# Mutating a minibinder against rice translation initiation factor isoform 4E-2

The binder covered a largely helical surface of eukaryotic translation initiation factor isoform 4E-2 from Oryza sativa subsp. japonica, where aromatic and aliphatic side chains lay among charged and polar ones. All structures and outcomes were computed, and none was confirmed by experiment.

Target sequence: MAEVEAAPIAAAETPEVAAAEGAAAAKAPHKLHRQWAFWYDIQSKPKPGAAWGTSLRKAYTFDTVEEFWGLYDQIFRPSKVTVNADFHLFKAGVEPKWEDPECANGGKWTVPCSRKTTLENMWLETLMALIGEQFDESEEICGVVASVRQRGDKLALWTRTASNEAVQVNIGKKWKEIVDYNDKMVYSFHDDAKREKPSRGGRYNV

Starting minibinder, 72 residues: MKKETIEELIELLVFIIAAMPPDNDDETIIRKATKAVRYFKIPFDDEGDEFTDEEIDAIVEEALRRYREAQQ

Structure prediction before any mutation:
């Protein structure tokens, strides 16, 4: 008697009941290689002294193909946002900010986007490549950020070990092909972003 | 048995196609959907055999056909 009363959802969601009704009827979802998280930061503007990421929100963590496409379709289409928003897809357990231990010694490849259709295409191509593990240096990937701004959009691929030039160049070349970008692409160290005046615009290029 | 795996993939692809930007033309949809099949390495049968490029093309085209039919 206590089992029925104590956990009606658990009883309806128990492995035996779920296997009989949910798992068999719903078809098994297709697992990704790893867990990912979508994050967003809308209407956030940095203030002097304000902690970056106070408006940053983790929206969802997922590990299936079906979850990815449902989330992409419903929420994380940067082309549908007016201005001043960041959208992030990062490995689960890695926060999309340079203070995170996985990002602290890292950097990013950056691609500017002049049109919303170009941003949306590069965004989706990058998301598919990330969740499909298309980078040989998969452990170096932190995530990707789409930044929607009035002055122009951009896409940034964040990587873990900025000082390893050979690895970052290989990633940059692959990513350049994935997004079909034909101009010079620049790699910047997160540490260099602390400077008030950019010294060189980037450490590597492809 | 492979038929059930193909049907399952077609159903997944219809779902994927529905999530894509609605202003894409058919050629673009086919290219991205084919890429999704290849990137995600979805198993095809109990034996773990991979679909050929020709089989993937046919499956994606059938998924798009079904999607378009449902929109009418």
């Amino acid at each position: 008697m206590a089992e029925v009363e104590a956990a009606p959802i658990a009883a309806a969601e128990t492995p035996e009941v779920a296997a009989a009704e949910g798992a068999a009827a719903a078809k098994a979802p297709h697992k990704l290689h790893r867990q990912w998280a979508f994050w967003y930061d809308i209407q956030s503007k940095p203030k002097p002294g304000a902690a970056w990421g106070t408006s940053l929100r983790k929206a969802y963590t997922f590990d299936t193909v079906e979850e990815f496409w449902g989330l992409y379709d419903q929420i994380f289409r940067p082309s549908k946002v007016t201005v001043n928003a960041d959208f992030h897809l990062f490995k689960a357990g890695v926060e999309p900010k340079w203070e995170d231990p996985e990002c602290a010694n890292g950097g990013k490849w950056t691609v500017p986007c002049s049109r919303k259709t170009t941003l949306e295409n590069m965004w989706l191509e990058t998301l598919m490549a990330l969740i499909g593990e298309q980078f040989d240096e998969s452990e170096e990937i932190c995530g990707v950020v789409a930044s929607v701004r009035q002055r122009g959009d951009k896409l940034a691929l964040w990587t873990r070990t900025a000082s390893n030039e050979a690895v970052q160049v290989n990633i940059g070349k692959k990513w350049k092909e994935i997004v079909d970008y034909n101009d010079k692409m620049v790699y910047s160290f997160h540490d260099d972003a602390k400077r008030e005046k950019p010294s060189r615009g980037g450490r590597y290029n492809v | 048995m492979k038929k059930e795996t193909i049907e399952e993939l077609i159903e997944l692809l219809v779902f994927i196609i529905a999530a894509m930007p609605p202003d894409n033309d058919d050629e673009t949809i086919i290219r991205k959907a084919t890429k999704a099949v290849r990137y995600f390495k979805i198993p095809f049968d109990d034996e773990g055999d991979e679909f050929t490029d020709e089989e993937i093309d046919a499956i994606v085209e059938e998924a798009l056909r079904r999607y378009r039919e449902a929109q009418q």

The binder's first helix initially lay against target E66 and W69, while its second ran from target N121 and E125 to a hydrophobic patch around M128 and I131. In each round, a script mutated the best design so far, called the parent.

## Round 1: K32I

When the binder carried K32I, its predicted affinity held roughly steady. The second-helix lysine had formed a hydrogen bond with target N121 and a salt bridge with E125, whereas isoleucine rested against target M128. Nonpolar contact may have offset the lost polar bonds. The parent was retained.

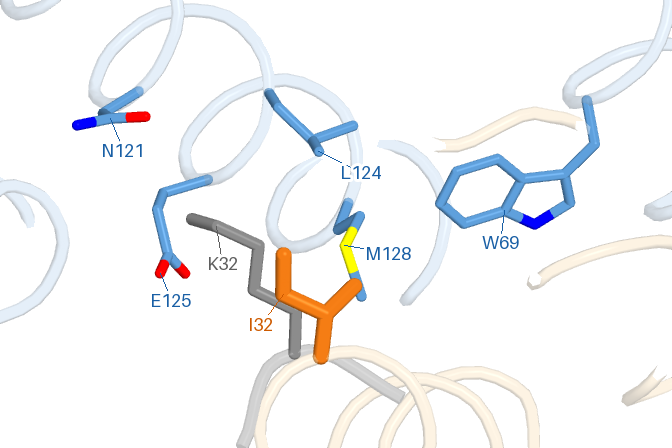
K32I near target N121, E125 and M128, with the old side chain gray, the new one orange and target residues blue. Dashes in these pictures mark polar contacts in a single prediction; the description keeps to bonds found in a majority of the models.

## Round 2: L12S

With L12S, the binder was expected to bind far less avidly. The first-helix leucine had touched target H30 and E66. Serine offered much less nonpolar surface, but the variant could not be placed reliably, leaving the cause uncertain. It was discarded.

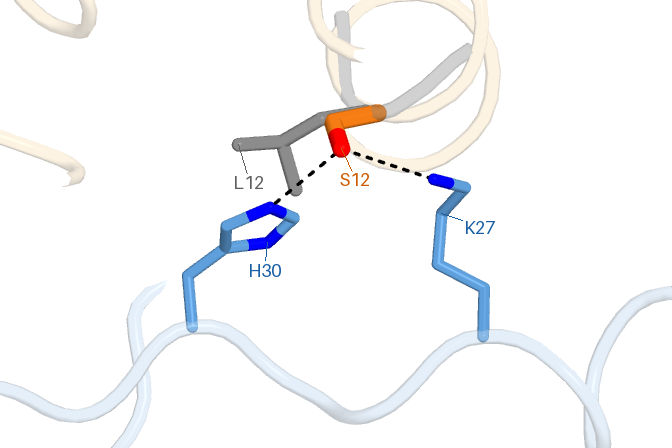
L12S near target K27 and H30, with the old binder overlaid on the new pose.

## Round 3: F15L/P21R

The F15L/P21R variant was modelled as a far worse binder than the parent. Binder F15 had met target E66, and the loop residue P21 had met target R77 and E120. No dependable pose emerged, and neither mutation could be blamed individually. Both were dropped.

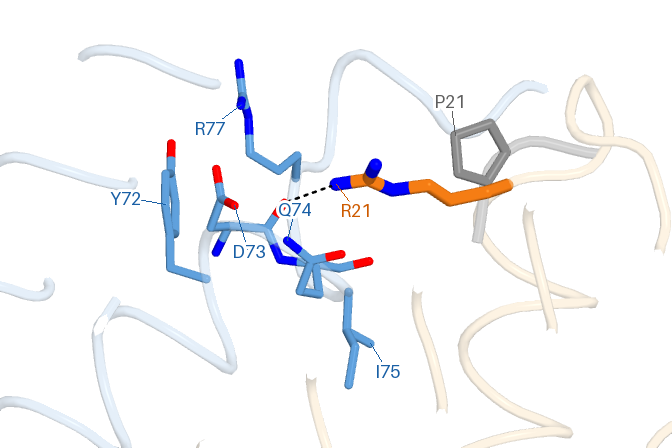
Overlay of P21R near target Y72, D73 and R77.

## Round 4: P43Y

The P43Y variant bound better, according to the prediction, and became the parent. Neither residue at this second-helix position touched the target consistently, and binder K32 lost its salt bridge to target E125, so the contacts did not explain the gain. Removing proline, which lacks a backbone amide hydrogen, may have steadied the helix.

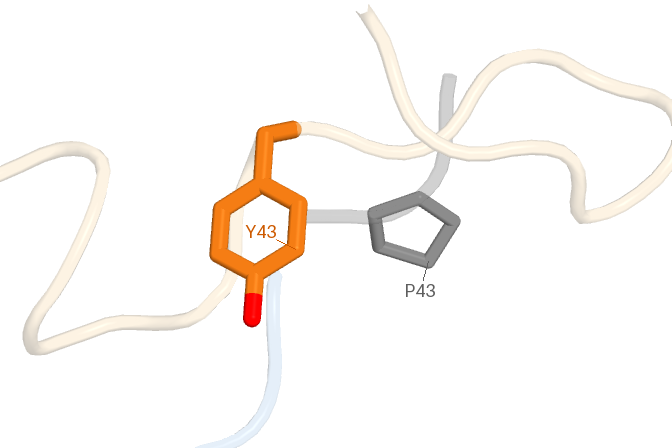
Overlay of P43Y, with no target residue close enough to be drawn.

## Round 5: L12Q/F15Q

In the model, L12Q/F15Q appeared to leave binding no better or worse. Binder position 12 exchanged contact with target E66 for a hydrogen bond to W69, which position 15 continued to touch. The pose shifted, bringing binder A19 against target Y72 but breaking the bond from binder K32 to target N121. Gains and losses perhaps cancelled, and the parent stood.

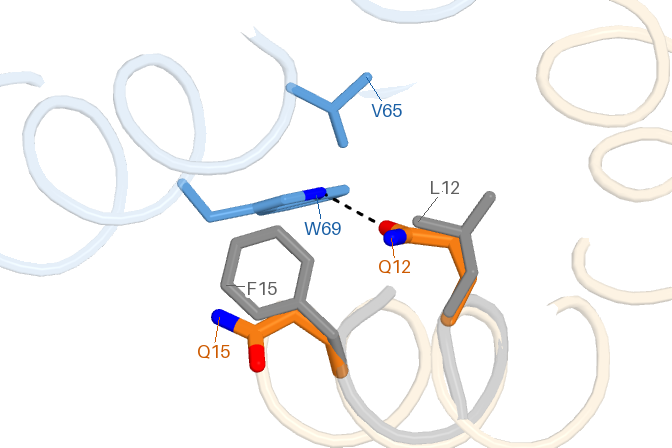
Overlay of L12Q/F15Q near target V65 and W69.

## Round 6: L12Y/F40L

Once the binder carried L12Y/F40L, its computed affinity fell sharply. Binder F40 had touched target V65, W69, M128, I131 and G132; in the shifted pose, leucine reached only W69 and I131. Binder Y12 hydrogen-bonded to target W69. Poorer filling of the hydrophobic patch was a plausible cause, although the bulky tyrosine could also have contributed. The pair was rejected.

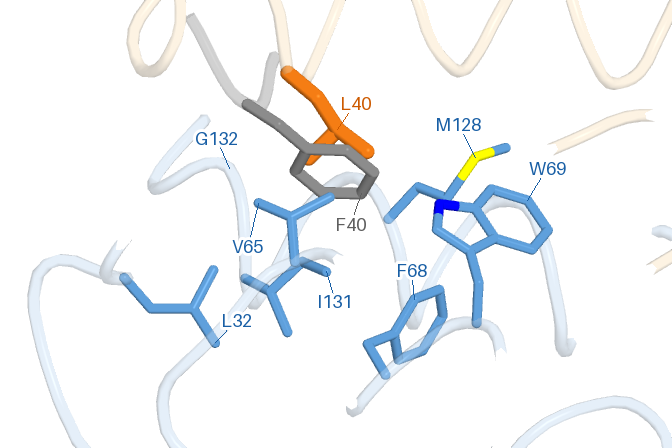
F40L among target V65, W69, M128 and I131.

## Round 7: L12H/M20Y/A36I/D46Q

With L12H/M20Y/A36I/D46Q, the binder was predicted to bind much less avidly. Binder L12 had contacted target E66, binder M20 and, marginally, A36 had met target W69, and binder D46 had lacked a steady partner. Larger side chains might have crowded the tryptophan, but there was no trustworthy pose to show it. None was kept.

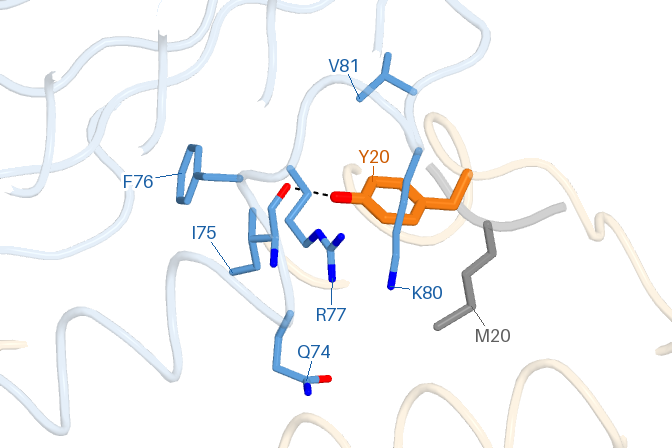
Overlay of M20Y near target Q74, F76 and R77.

## Round 8: L12Q

The L12Q variant was computed to be a far worse binder than the parent and was set aside. Glutamine stayed beside target E66 and hydrogen-bonded to it, while the pose shifted and binder A19 lost its backbone hydrogen bond to target R77. Comparison with round 5 suggested that F15Q had compensated there, perhaps by letting binder Q12 reach target W69.

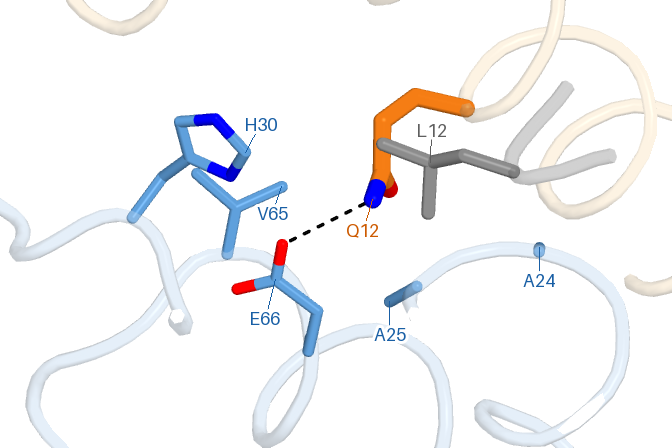
L12Q near target H30, V65 and E66.

## Round 9: L12Q/I16A

The L12Q/I16A variant bound better in the prediction and was carried forward. Binder Q12 now hydrogen-bonded to target W69, which A16 still touched. In the shifted pose, binder A19 gained target Y72 and L124, and binder P21 gained target T117. Because L12Q alone had harmed the same parent, I16A made the difference in this pairing, possibly because a smaller side chain let the helix settle around the tryptophan.

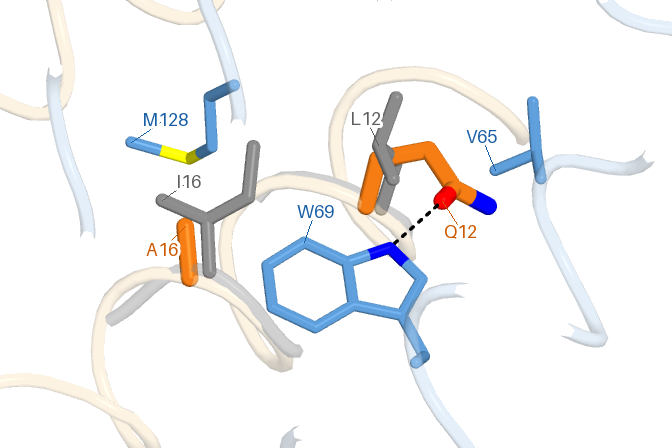
Overlay of L12Q/I16A near target V65, W69 and M128.

## Round 10: A19N/F44L

In the model, A19N/F44L appeared to leave the design far worse at binding. Binder A19 had fitted against target Y72 and L124, but asparagine met W69 instead, and binder position 44 kept target H30 while losing V65. The pose moved, and binder Q12 switched its hydrogen bond from target W69 to H30. Asparagine may have been too large and polar, though its effect was not isolated. The parent remained.

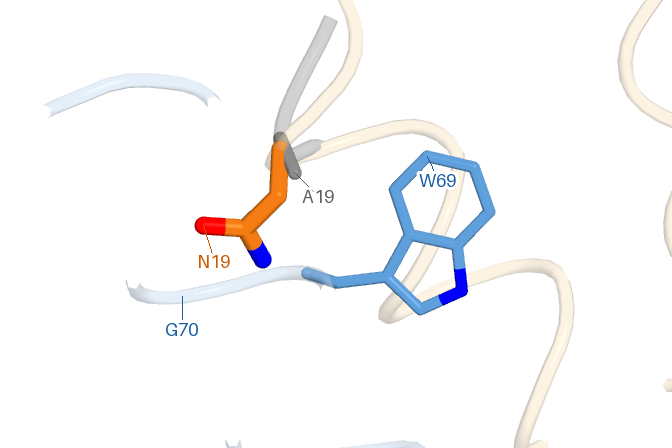
Overlay of A19N near target W69 and G70.

## Round 11: Q12L/L13A/I30K/Y43P

When the binder carried Q12L/L13A/I30K/Y43P, its expected affinity dropped steeply, and the variant was discarded. In the parent, Y43 had by now settled against target K31, L32, H33, V65 and I131, hydrogen-bonding to the backbones of H33 and I131. Binder Q12 had bonded to target W69, while binder L13 and I30 had no regular partners. Losing the tyrosine plausibly mattered, but the variant gave no reliable pose.

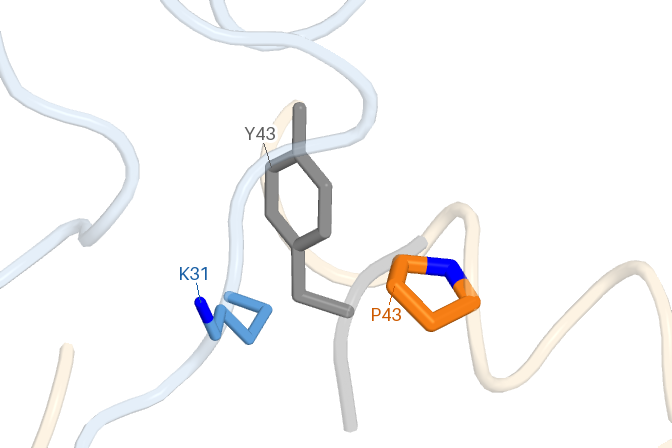
Overlay of Y43P near target K31.

## Round 12: L13A/F15Q/K32I/D45A

With L13A/F15Q/K32I/D45A, the binder was predicted to bind slightly more avidly, and it became the parent. Binder Q15 stayed on target W69, and binder I32 still touched target N121 and E125, without lysine's salt bridges to E125 and D180. Positions 13 and 45 made no lasting contact, while binder D23 gained a hydrogen bond to target T117. No single mutation could be credited.

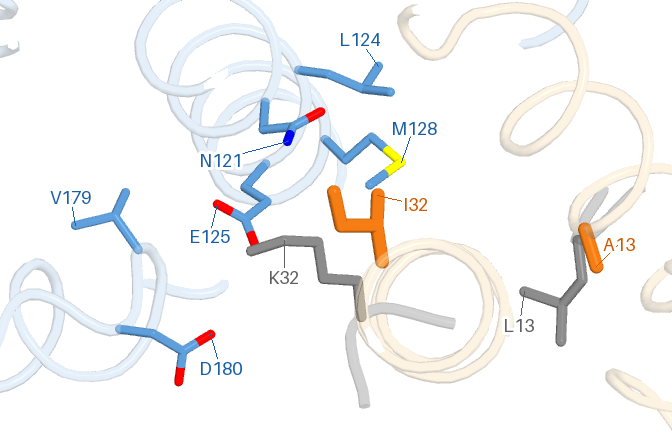
K32I and L13A, shown with target N121, E125 and D180.

## Round 13: I32L/F44I

The I32L/F44I variant was, by computation, about as good a binder as the parent, which was kept. Leucine preserved the contacts with target N121 and E125, while binder I44 retained target H30 but lost V65. New bonds from binder E8 to target K27 and H30 may have balanced lost salt bridges to target D180.

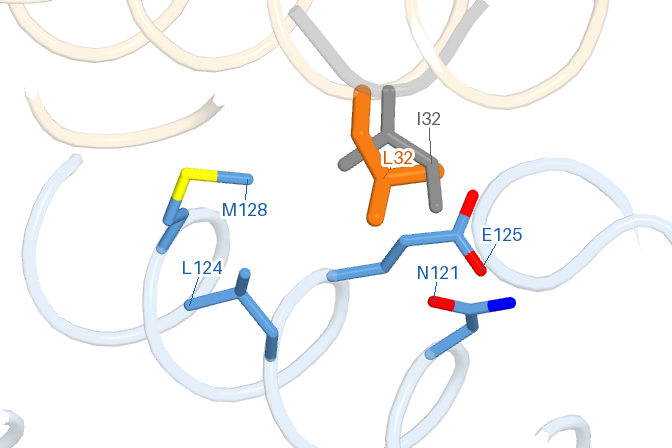
I32L near target N121, L124, E125 and M128.

## Round 14: Q12L/Q15R/Y39F/Y43F

The Q12L/Q15R/Y39F/Y43F variant bound about equally in the prediction and was not adopted. Binder L12 and R15 both lay against target W69, the former losing a hydrogen bond and the latter adding one to its backbone. Binder F39 kept target M128, A129 and Q134, and binder F43 retained most of tyrosine's packing without its hydrogen bonds. The rings therefore seemed more important than their hydroxyls.

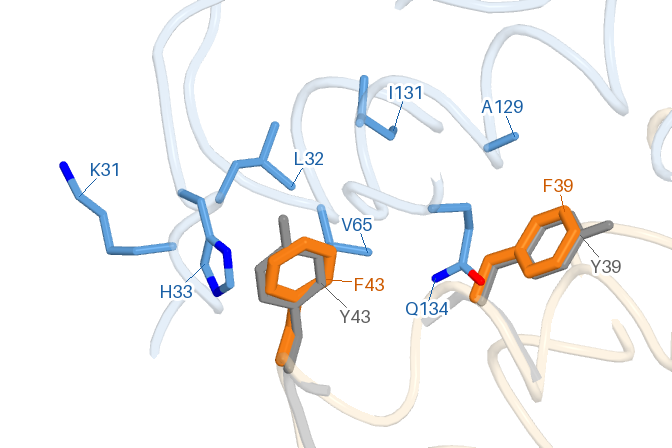
Y39F and Y43F near target H33, V65, I131 and Q134.

## Round 15: D23E

In the model, D23E appeared to leave binding essentially unchanged, so the parent stood. The longer loop side chain touched target T117 without hydrogen-bonding to it. Gains elsewhere, including a backbone hydrogen bond from binder A18 to target R77, may have compensated.

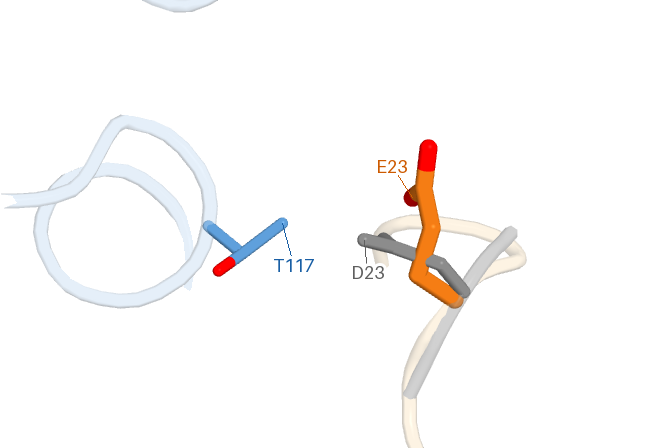
D23E beside target T117.

## Round 16: Y43P

When the binder carried Y43P alone, its predicted affinity fell, and tyrosine was retained. Proline touched only target V65, giving up K31, L32, H33 and I131 along with the backbone hydrogen bonds. This reversal supported the value of an aromatic ring here, although proline might also have disturbed the helix.

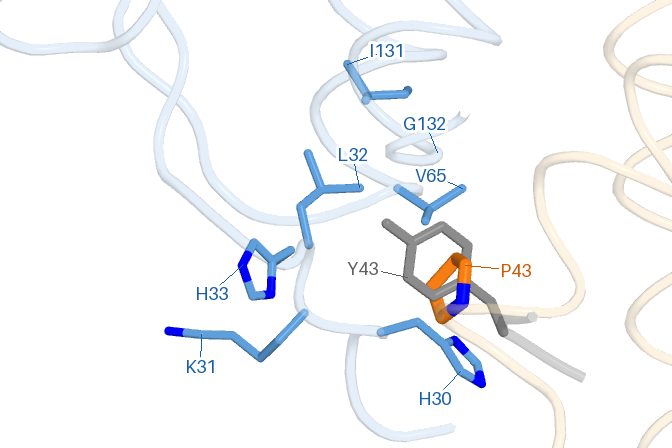
Y43P near target L32, H33, V65 and I131.

## The final design and the target's preferences

The best design came from round 12 and carried L12Q/L13A/F15Q/I16A/K32I/P43Y/D45A. It was predicted to bind far better than the starting design, through a confidently modelled interface.

Final sequence: MKKETIEELIEQAVQAIAAMPPDNDDETIIRIATKAVRYFKIYFADEGDEFTDEEIDAIVEEALRRYREAQQ

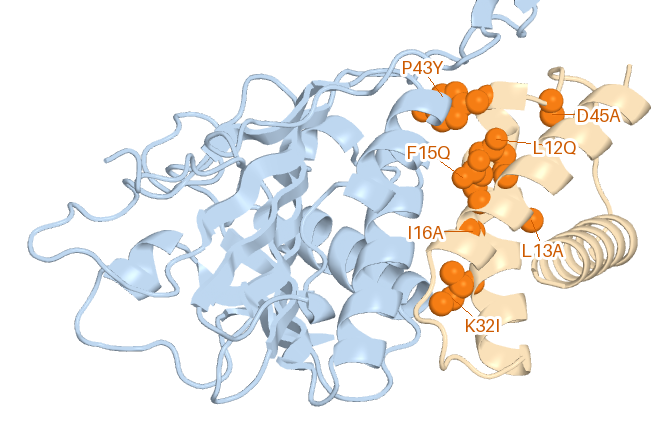
The final complex, with the target pale blue, the binder pale orange and side chains that differ from the start as orange spheres.

The predictions favored aromatic residues at binder positions 39, 40 and 43, covering target V65, M128, I131 and the H33 loop. Around target W69 and Y72, they favored alanines at binder positions 16 and 19, and accepted Q12 alongside A16 or Q15. Binder position 32 tolerated lysine, isoleucine or leucine, while binder R31 and K35 supplied positive charge to the acidic patch formed by target E125 and D180.

The clearest choices to avoid, by prediction, were proline at binder position 43 and either serine or an unaccompanied glutamine at position 12. F40L, A19N and larger residues at binder positions 20, 21 and 36 were also suspect, although each was tested only in combination.